# Reading a minibinder interface, replacement by replacement

The starting design is a 94-residue minibinder with no reliably predicted way of sitting on its target, the protein with UniProt accession B1L550. All structures and binding effects here are computed, not measured.

Target: MRLPEELLERARDIHSEAPSHRIKLDRVGSFGLKVPVEFKGFLLLAEADVWVSLPEGRRGVDLSRQVEAIYELSNPPKDPFSLCREAAISLLEKLNYADSSGVSIRFDAPLQDGESLKYYGVEISSIASDEIINKIRVEILGMTACPCTAELIRAYKSSEIAATHTQRSLGILEVSTKAEHPDPDKLASIIERAMSSPLRTYTKRPDEGGLVIRSLSNARLAEDVVREMIHLFLEEFGHLPEDTHILAAVRSMESVHMHDIYAERSFSLDEIRKEISSH

Starting binder: GEIRVTVEIEKDGKRIRFEYTFTSPEELEKILKEIERIIRRKGADRVRITVEASSEEEAERLADELRELAERLGYDEIEVTREGNRFTVEAERE

Predicted complex (target, then binder):
């Protein structure tokens, strides 16, 4: 059923009124929208959040216009990074009372793994005001091998047994920058190279044996995985603006414990360069 | 209104503190049962419960309920102090 449009002339415009309490809001939005994106030749279903700031003098946000802004730009499907930035700008244009807008887009990115695919988590965002700040978070699983147990077992059977516990570990890189979003495949590669070995969708026995040997040869503490991620990040992305902010983290699902281990470092490029050069 | 409950339990000189915030009577009953289970399981020497109620009438009702709770838990020294909407129940045993 569609109501008569003539009612718009008789109804109050609630959104444009002043509120009883003149308090600005930082984020008012529509969250959990499903949008199609095209990523490196794949058509993916992504999840998006859109939002704007709301000044103290305006009672509400025109929420249908928020949804319209991103859906107009998502058909036909296009690159999620372009969609994210363009939608953030469009929100400020369509909702001109806002001082800032934001768009986030989440999807599982495909990565070639032999004859199969594996997937890693990507969340991108763009926050628009006088400038645009772009953020990307990449999460990918890898394998870690404990160096402490490896050394103990070596001491016990110095000539015959190389062994230690291995587990899945979740590596995280998050980058906030005024530059364009870094390539998520490069961030995922940095995380995987910092781990003891990558995970595979499946393996045959000879390949599985090789994977295990690789992990034992690259046994690393969770702390050292984070340090290696930072080192590799600086090699690949050291050209980004100096005020670029990074979070590098690992959550290791330790196979011999009932709990996880976590390590994390947040820094700006300027900060970390000064820290490294002082040694 | 919002109600805030702070619970402090002491056993063998070691203290544990936790808080609850809720707005409905249904939440209150669940929270009181949870507090009772925690205190009974720990076997606490001393318990201190501080409540910031939303009204004086509500504070009176809650203070009575918490006194009854302390009695059910077997505490023999129970003191209730009240300042407007805020009250504290302190319970102790040997």
């Amino acid at each position: 059923m569609r109501l008569p449009e003539e009612l718009l002339e008789r109804a109050r415009d609630i959104h444009s009124e002043a509120p009883s309490h003149r308090i600005k809001l930082d984020r008012v939005g529509s969250f959990g929208l499903k949008v199609p994106v095209e990523f490196k030749g794949f058509l993916l279903l992504a999840e998006a959040d859109v939002w704007v700031s709301l000044p103290e003098g305006r009672r509400g946000v025109d929420l249908s216009r928020q949804v319209e802004a991103i859906y107009e730009l998502s058909n036909p499907p296009k690159d999620p990074f372009s969609l994210c930035r363009e939608a953030a700008i469009s929100l400020l244009e369509k909702l001109n009372y806002a001082d800032s807008s934001g768009v986030s887009i989440r999807f599982d990115a495909p990565l070639q793994d032999g004859e199969s695919l594996k997937y890693y988590g990507v969340e991108i965002s763009s926050i628009a005001s006088d400038e645009i700040i772009n953020k990307i978070r990449v999460e990918i699983l890898g394998m870690t091998a404990c160096p402490c147990t490896a050394e103990l077992i070596r001491a016990y059977k110095s000539s015959e047994i190389a062994a230690t516990h291995t587990q899945r570990s979740l590596g995280i890189l998050e980058v906030s920058t005024k530059a364009e979003h870094p390539d998520p495949d490069k961030l995922a590669s940095i995380i995987e190279r910092a781990m003891s070995s990558p995970l595979r969708t499946y393996t045959k026995r000879p390949d599985e044996g090789g994977l295990v040997i690789r992990s034992l040869s690259n046994a690393r503490l969770a702390e050292d995985v984070v340090r290696e991620m930072i080192h590799l990040f600086l090699e690949e992305f050291g050209h980004l603006p100096e005020d670029t902010h990074i979070l590098a983290a690992v959550r290791s699902m330790e196979s011999v414990h009932m709990h996880d281990i976590y390590a994390e470092r947040s820094f700006s490029l300027d900060e970390i360069r000064k820290e490294i050069s002082s040694h | 209104g919002e109600i805030r409950v702070t619970v402090e339990i002491e056993k063998d000189g070691k203290r544990i503190r936790f808080e609850y915030t809720f707005t409905s009577p249904e939440e209150l009953e669940k929270i009181l049962k949870e507090i009772e289970r925690i205190i009974r399981r720990k076997g606490a020497d001393r318990v201190r419960i501080t409540v910031e109620a939303s009204s004086e009438e509500e504070a009176e009702r809650l203070a009575d309920e918490l006194r009854e709770l302390a009695e059910r838990l077997g505490y023999d020294e129970i003191e209730v102090t009240r300042e407007g909407n805020r009250f504290t129940v302190e319970a102790e045993r040997e």

Each step makes replacements in the best binder so far, called the incumbent.

## 1. E19I/I31A

With no settled contacts to go on, what should we expect from E19I/I31A, in strand 2 and helix 1 respectively?

Predicted affinity rises, and this design becomes the incumbent. I19 rests against target K178, while A31 finds no lasting partner. Isoleucine may suit the lysine's hydrocarbon stem, though either replacement could be responsible.

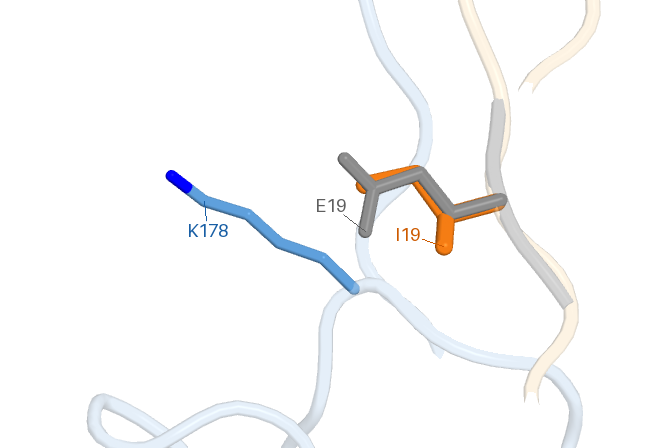
E19I beside target K178, with the old binder overlaid on the new pose (old side chain gray, new orange, target residues blue). In every panel, a dashed line is a polar contact in that particular model; the description keeps to bonds found in a majority of the models.

## 2. I19F/T21R/R41M

I19 meets target K178, loop residue T21 hydrogen-bonds through its backbone to target E180, and R41 in helix 1 leans on target L73. What does I19F/T21R/R41M do?

It is predicted to weaken binding and is dropped. The binder's placement becomes uncertain, so contacts cannot identify the cause.

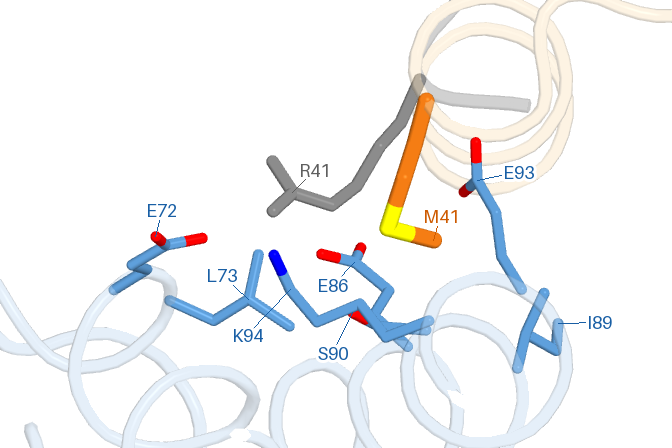
R41M with target E72, L73, E86, I89 and E93.

## 3. E2S/T21K

Loop residue E2 lies against target H239, and T21 bonds to target E180. How does E2S/T21K fare?

Predicted affinity falls, and the incumbent stays. No dependable pose remains to show which replacement matters.

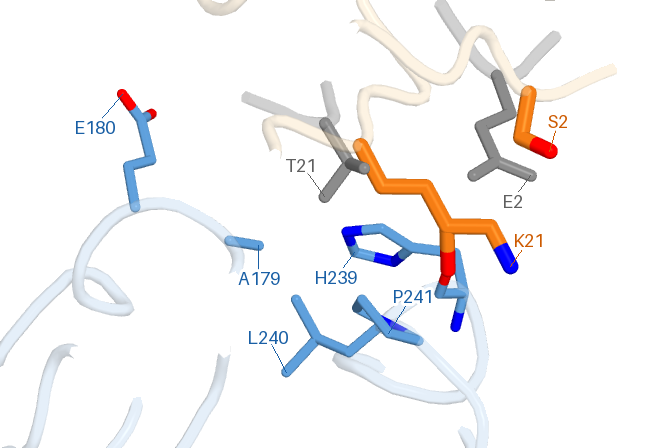
E2S/T21K with target A179, E180 and H239 to P241.

## 4. I19E/E27Y

What follows from I19E/E27Y, given that I19 contacts target K178 and E27 in helix 1 only grazes target K186?

The variant is expected to be a weaker binder and is set aside. Its position is unresolved. Restoring a charge at 19 may cost nonpolar contact, but E27Y could also contribute.

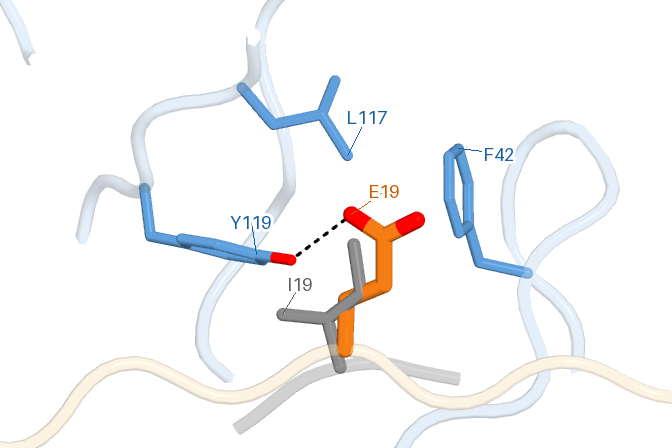
I19E with target F42, L117 and Y119, the old binder overlaid on the new pose.

## 5. R17K/I19E

In strand 2, R17 pairs backbone to backbone with target D130, and I19 touches target K178. Where does R17K/I19E lead?

The pair is predicted to impair binding and is not kept. Again no clear pose emerges. Suspicion falls on the recurring I19E, although it is not tested alone.

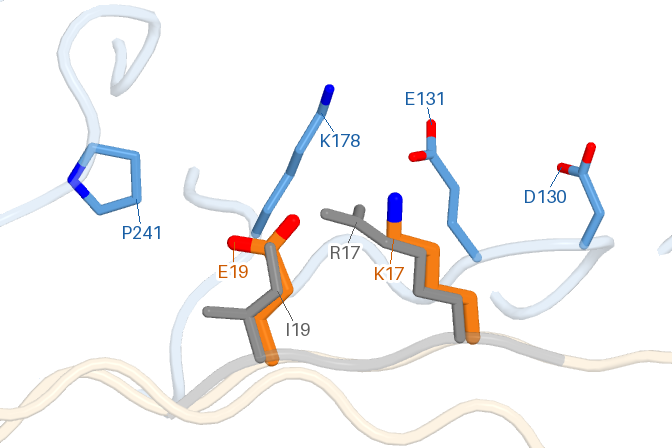
R17K/I19E with target D130, E131, K178 and P241.

## 6. I19E/K42L

K42 in helix 1 brushes target E93, while I19 sits against target K178. What about I19E/K42L?

Predicted affinity is about unchanged, so the incumbent remains. E19 still reaches target K178, and L42 settles against target I89 and E93. Binder K14 gains a hydrogen bond to the backbone of target A98, and binder I16 meets target L92. Glutamate at 19 is therefore tolerable here, perhaps because better packing at 42 compensates.

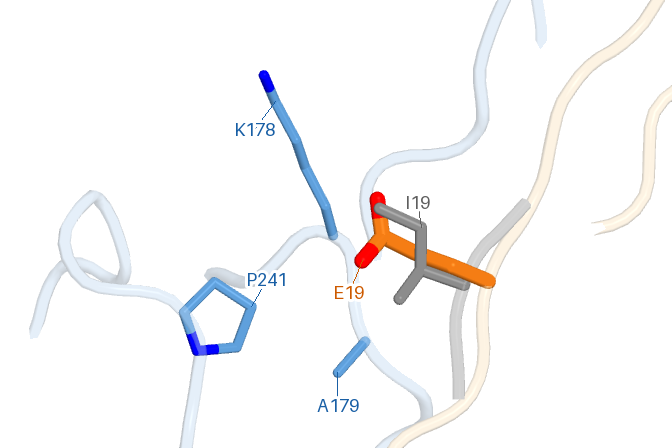
I19E with target K178, A179 and P241.

## 7. I19L/T21R/K42F

I19, T21 and K42 meet target K178, E180 and, faintly, E93. What happens with I19L/T21R/K42F?

Predicted affinity rises sharply, and all three replacements carry forward. L19 spans target K178 and A179. R21 keeps the bond to target E180, adds one to the backbone of target H239 and lies along target P241. F42 covers target I89 and E93. Elsewhere, K14 bonds to the target backbone at L92 and A98, and I16 reaches target L92.

Arginine's reach and phenylalanine's broad nonpolar face plausibly secure separate patches, but their shares cannot be separated.

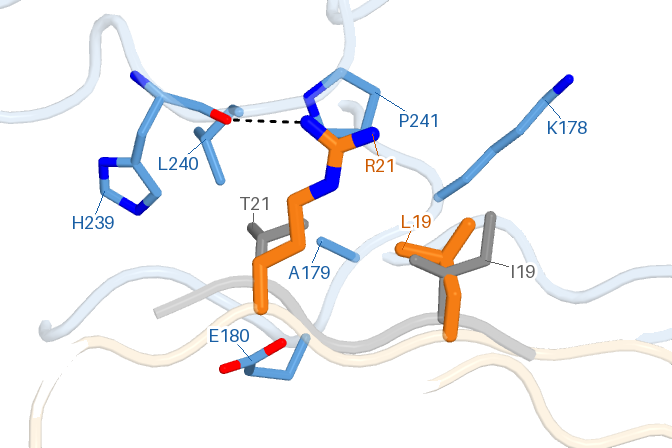
I19L/T21R with target K178 to E180 and H239 to P241.

## 8. E2S/I16N/F42A

E2 skims target H239, I16 nestles against target L92 and I132, and F42 covers target I89 and E93. How does E2S/I16N/F42A compare?

It is expected to be a much weaker binder and is discarded. The pose is no longer defined, probably because polar asparagine and small alanine give up hydrophobic contact.

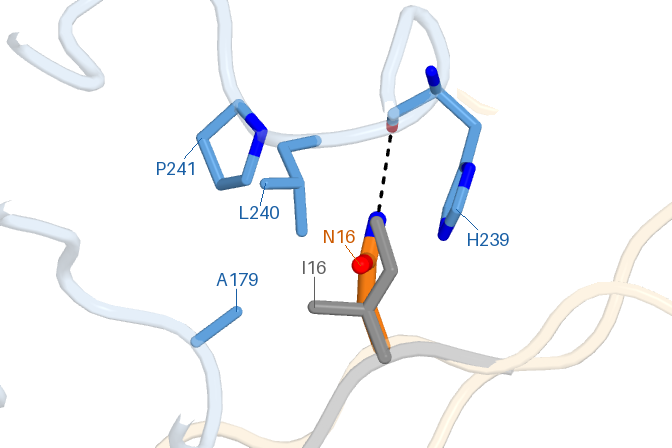
I16N with target A179 and H239 to P241, the old binder overlaid on the new pose.

## 9. F42T

What if F42T alone replaces the ring lying across target I89 and E93?

Predicted affinity falls, so phenylalanine stays. T42 touches target E93 but loses I89, and binder K11 loses its salt bridge to target E93. This isolated replacement suggests that position 42 needs enough nonpolar bulk to reach the target's isoleucine.

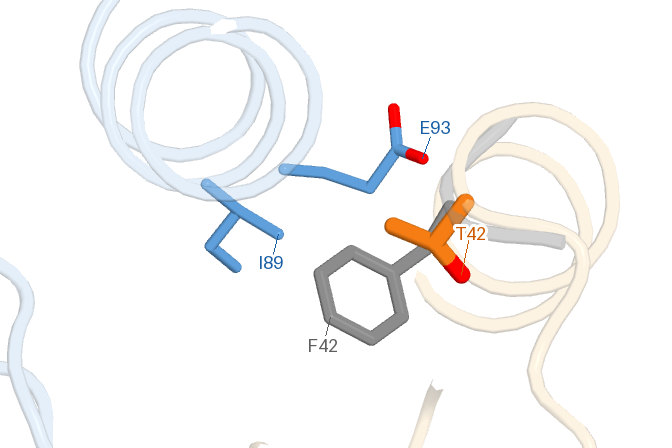
F42T with target I89 and E93.

## 10. L19M/A31Y

L19 contacts target K178 and A179, whereas A31 has no regular partner. What comes of L19M/A31Y?

The pair is predicted to improve binding and joins the incumbent. M19 keeps the same neighbours, and Y31 now reaches target E180. The larger tyrosine may fill a gap, though flexible methionine could also fit better.

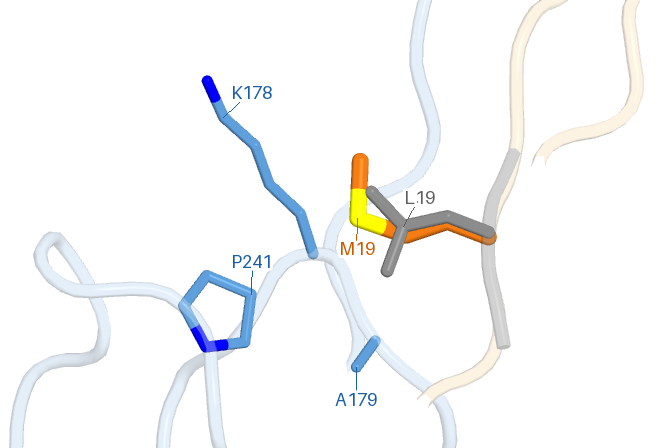
L19M with target K178, A179 and P241.

## 11. K14R/R41L

K14 in strand 2 hydrogen-bonds to the target backbone at L92, N96 and A98, and R41 rests on target L73. What is the effect of K14R/R41L?

Predicted affinity falls steeply, and the incumbent stands. No trustworthy pose survives. Step 2 also removes R41, hinting that its length or charge matters, but neither step isolates it.

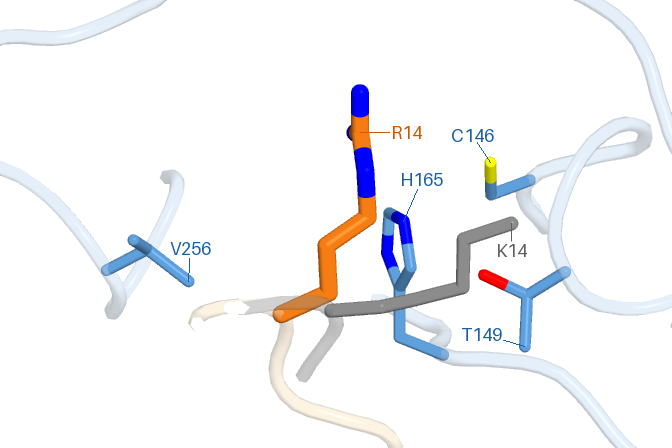
K14R with target C146, T149, H165 and V256, the old binder overlaid on the new pose.

## 12. R4K/K14R/F42W

R4 in strand 1 has no stable target contact, K14 bonds to target L92, N96 and A98, and F42 meets target I89 and E93. How does R4K/K14R/F42W turn out?

It is predicted to weaken binding and is left behind. Yet K4 remains unengaged, R14 keeps lysine's partners, and W42 retains the packing while adding a hydrogen bond to the backbone of target I89. These contacts do not explain the decline.

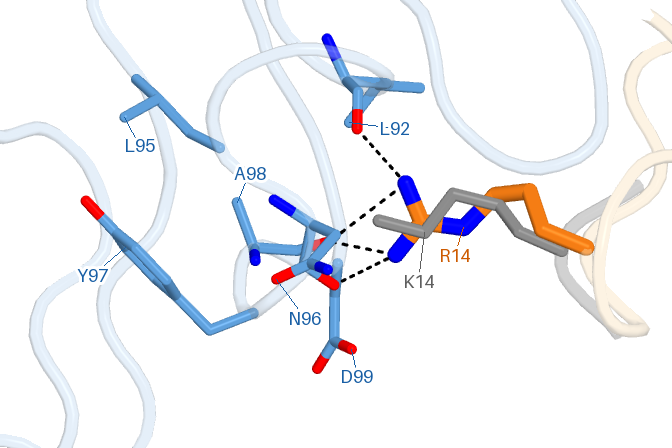
K14R with target L92 and L95 to D99.

## 13. M19L/R21V

M19 touches target K178 and A179. R21 lies against target A179 and P241 and bonds to target E180 and H239. What does M19L/R21V bring?

Predicted binding holds roughly level, and neither replacement is adopted. L19 keeps its neighbours and pairs backbones with target E180, while V21 retains its E180 bond and leans on target H239. Binder R4 and K30 gain links to target H239 and D79, but binder Y20 and R37 lose packing against target E180 and E86. The gains and losses may cancel.

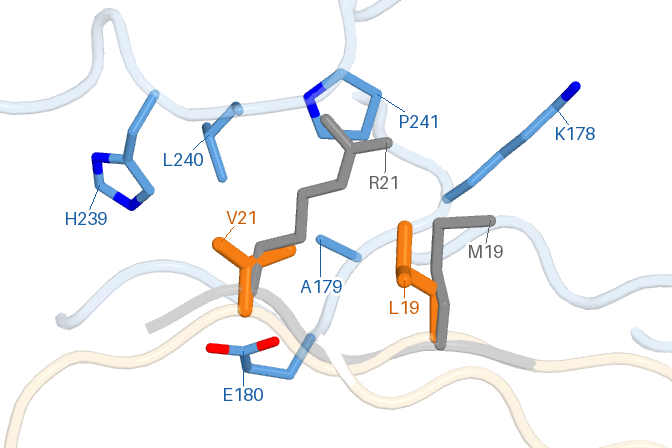
M19L/R21V with target K178 to E180 and H239 to P241.

## 14. F22P

Loop residue F22 makes only glancing contact with target E180. What might F22P do?

It is predicted to strengthen binding and is kept. P22 itself hardly engages target E180, but binder T23 now meets target H239, and binder K30 forms a salt bridge with target D79. Proline restricts the backbone, so it may help by shaping the loop.

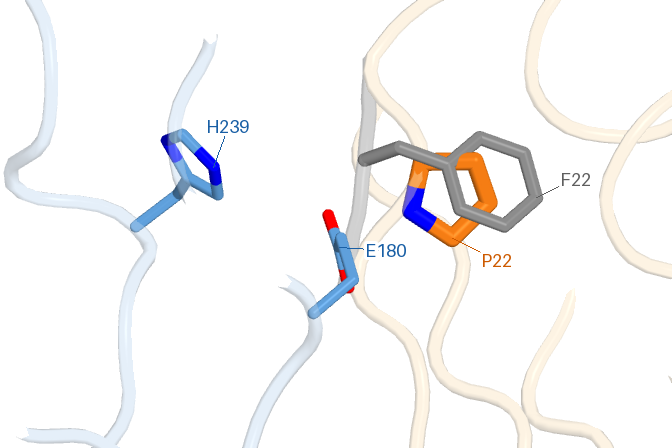
F22P with target E180 and H239.

## 15. R21V

Beside that proline, R21 contacts target A179 and P241 and bonds to target E180 and H239. How does R21V fare alone?

Predicted affinity scarcely moves, and arginine stays. V21 keeps the backbone bond to target E180 and touches target A179 and H239. Binder R4 takes up bonding to the H239 backbone, binder R17 forms a salt bridge with target E131, and binder M19 reaches target P241. Other residues apparently cover for the missing arginine.

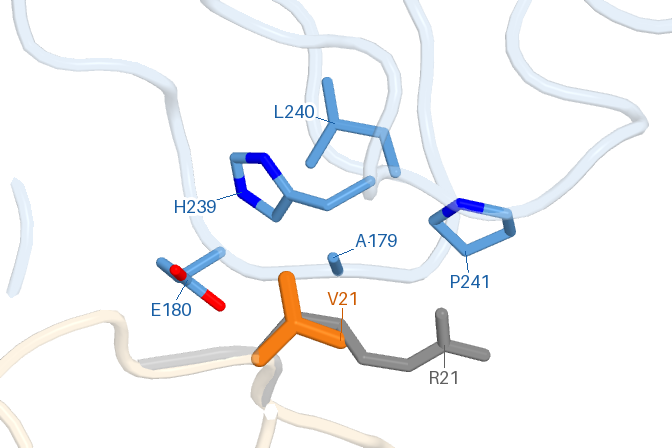
R21V with target A179, E180 and H239 to P241.

## 16. K14R/F42W

K14 still bonds to target L92, N96 and A98, and F42 still covers target I89 and E93. What should we expect from K14R/F42W?

The variant is expected to bind about equally well, leaving the incumbent in place. R14 preserves the backbone bonds, and W42 also reaches target L92. A salt bridge from binder R17 to target E131 appears as that from binder K11 to target E93 disappears, perhaps an even trade. Step 12 includes R4K but also lacks P22, so R4K cannot simply be blamed there.

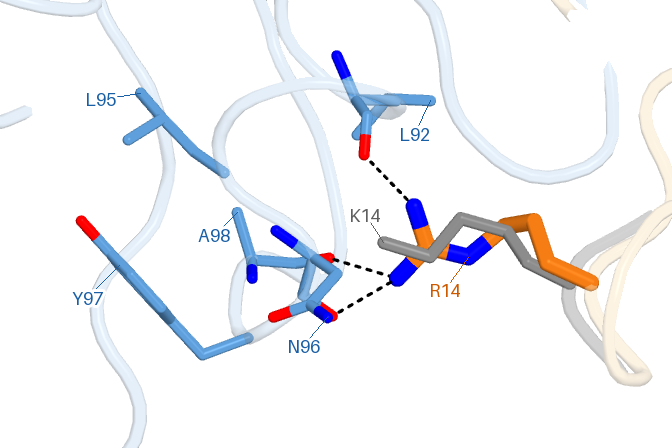
K14R with target L92 and L95 to A98.

## What this target wants

The best design comes from step 14. It carries E19M/T21R/F22P/I31Y/K42F, has a confidently modelled interface and is expected to be a much stronger binder than the start.

Final binder: GEIRVTVEIEKDGKRIRFMYRPTSPEELEKYLKEIERIIRRFGADRVRITVEASSEEEAERLADELRELAERLGYDEIEVTREGNRFTVEAERE

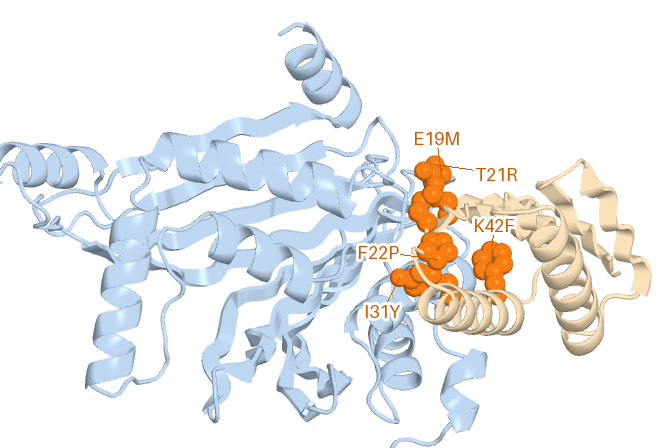
The final complex, with the target pale blue, the binder pale orange and side chains that differ from the start as orange spheres.

Along binder strand 2, the predictions favor a positively charged hydrogen-bond donor at 14 for the target backbone at L92, N96 and A98. Hydrophobic I16 and F18 cover target I89, L92 and I132, while R17 pairs backbones with target D130 and I132. A nonpolar chain such as methionine or leucine at 19 suits target K178 and A179. In the following loop, arginine or valine serves at 21, and proline is favored at 22.

Along helix 1, the predictions favor a large hydrophobe at 42 against target I89 and E93, and possibly tyrosine at 31. Binder K30, E34, R37 and R41 supply complementary charges for target D79, R85, E86 and E72, respectively.

The clearest thing to avoid is a small side chain at 42. Less certainly, since these replacements come with others, the predictions disfavor a polar residue at 16, glutamate at 19 without compensation, and the loss of R41.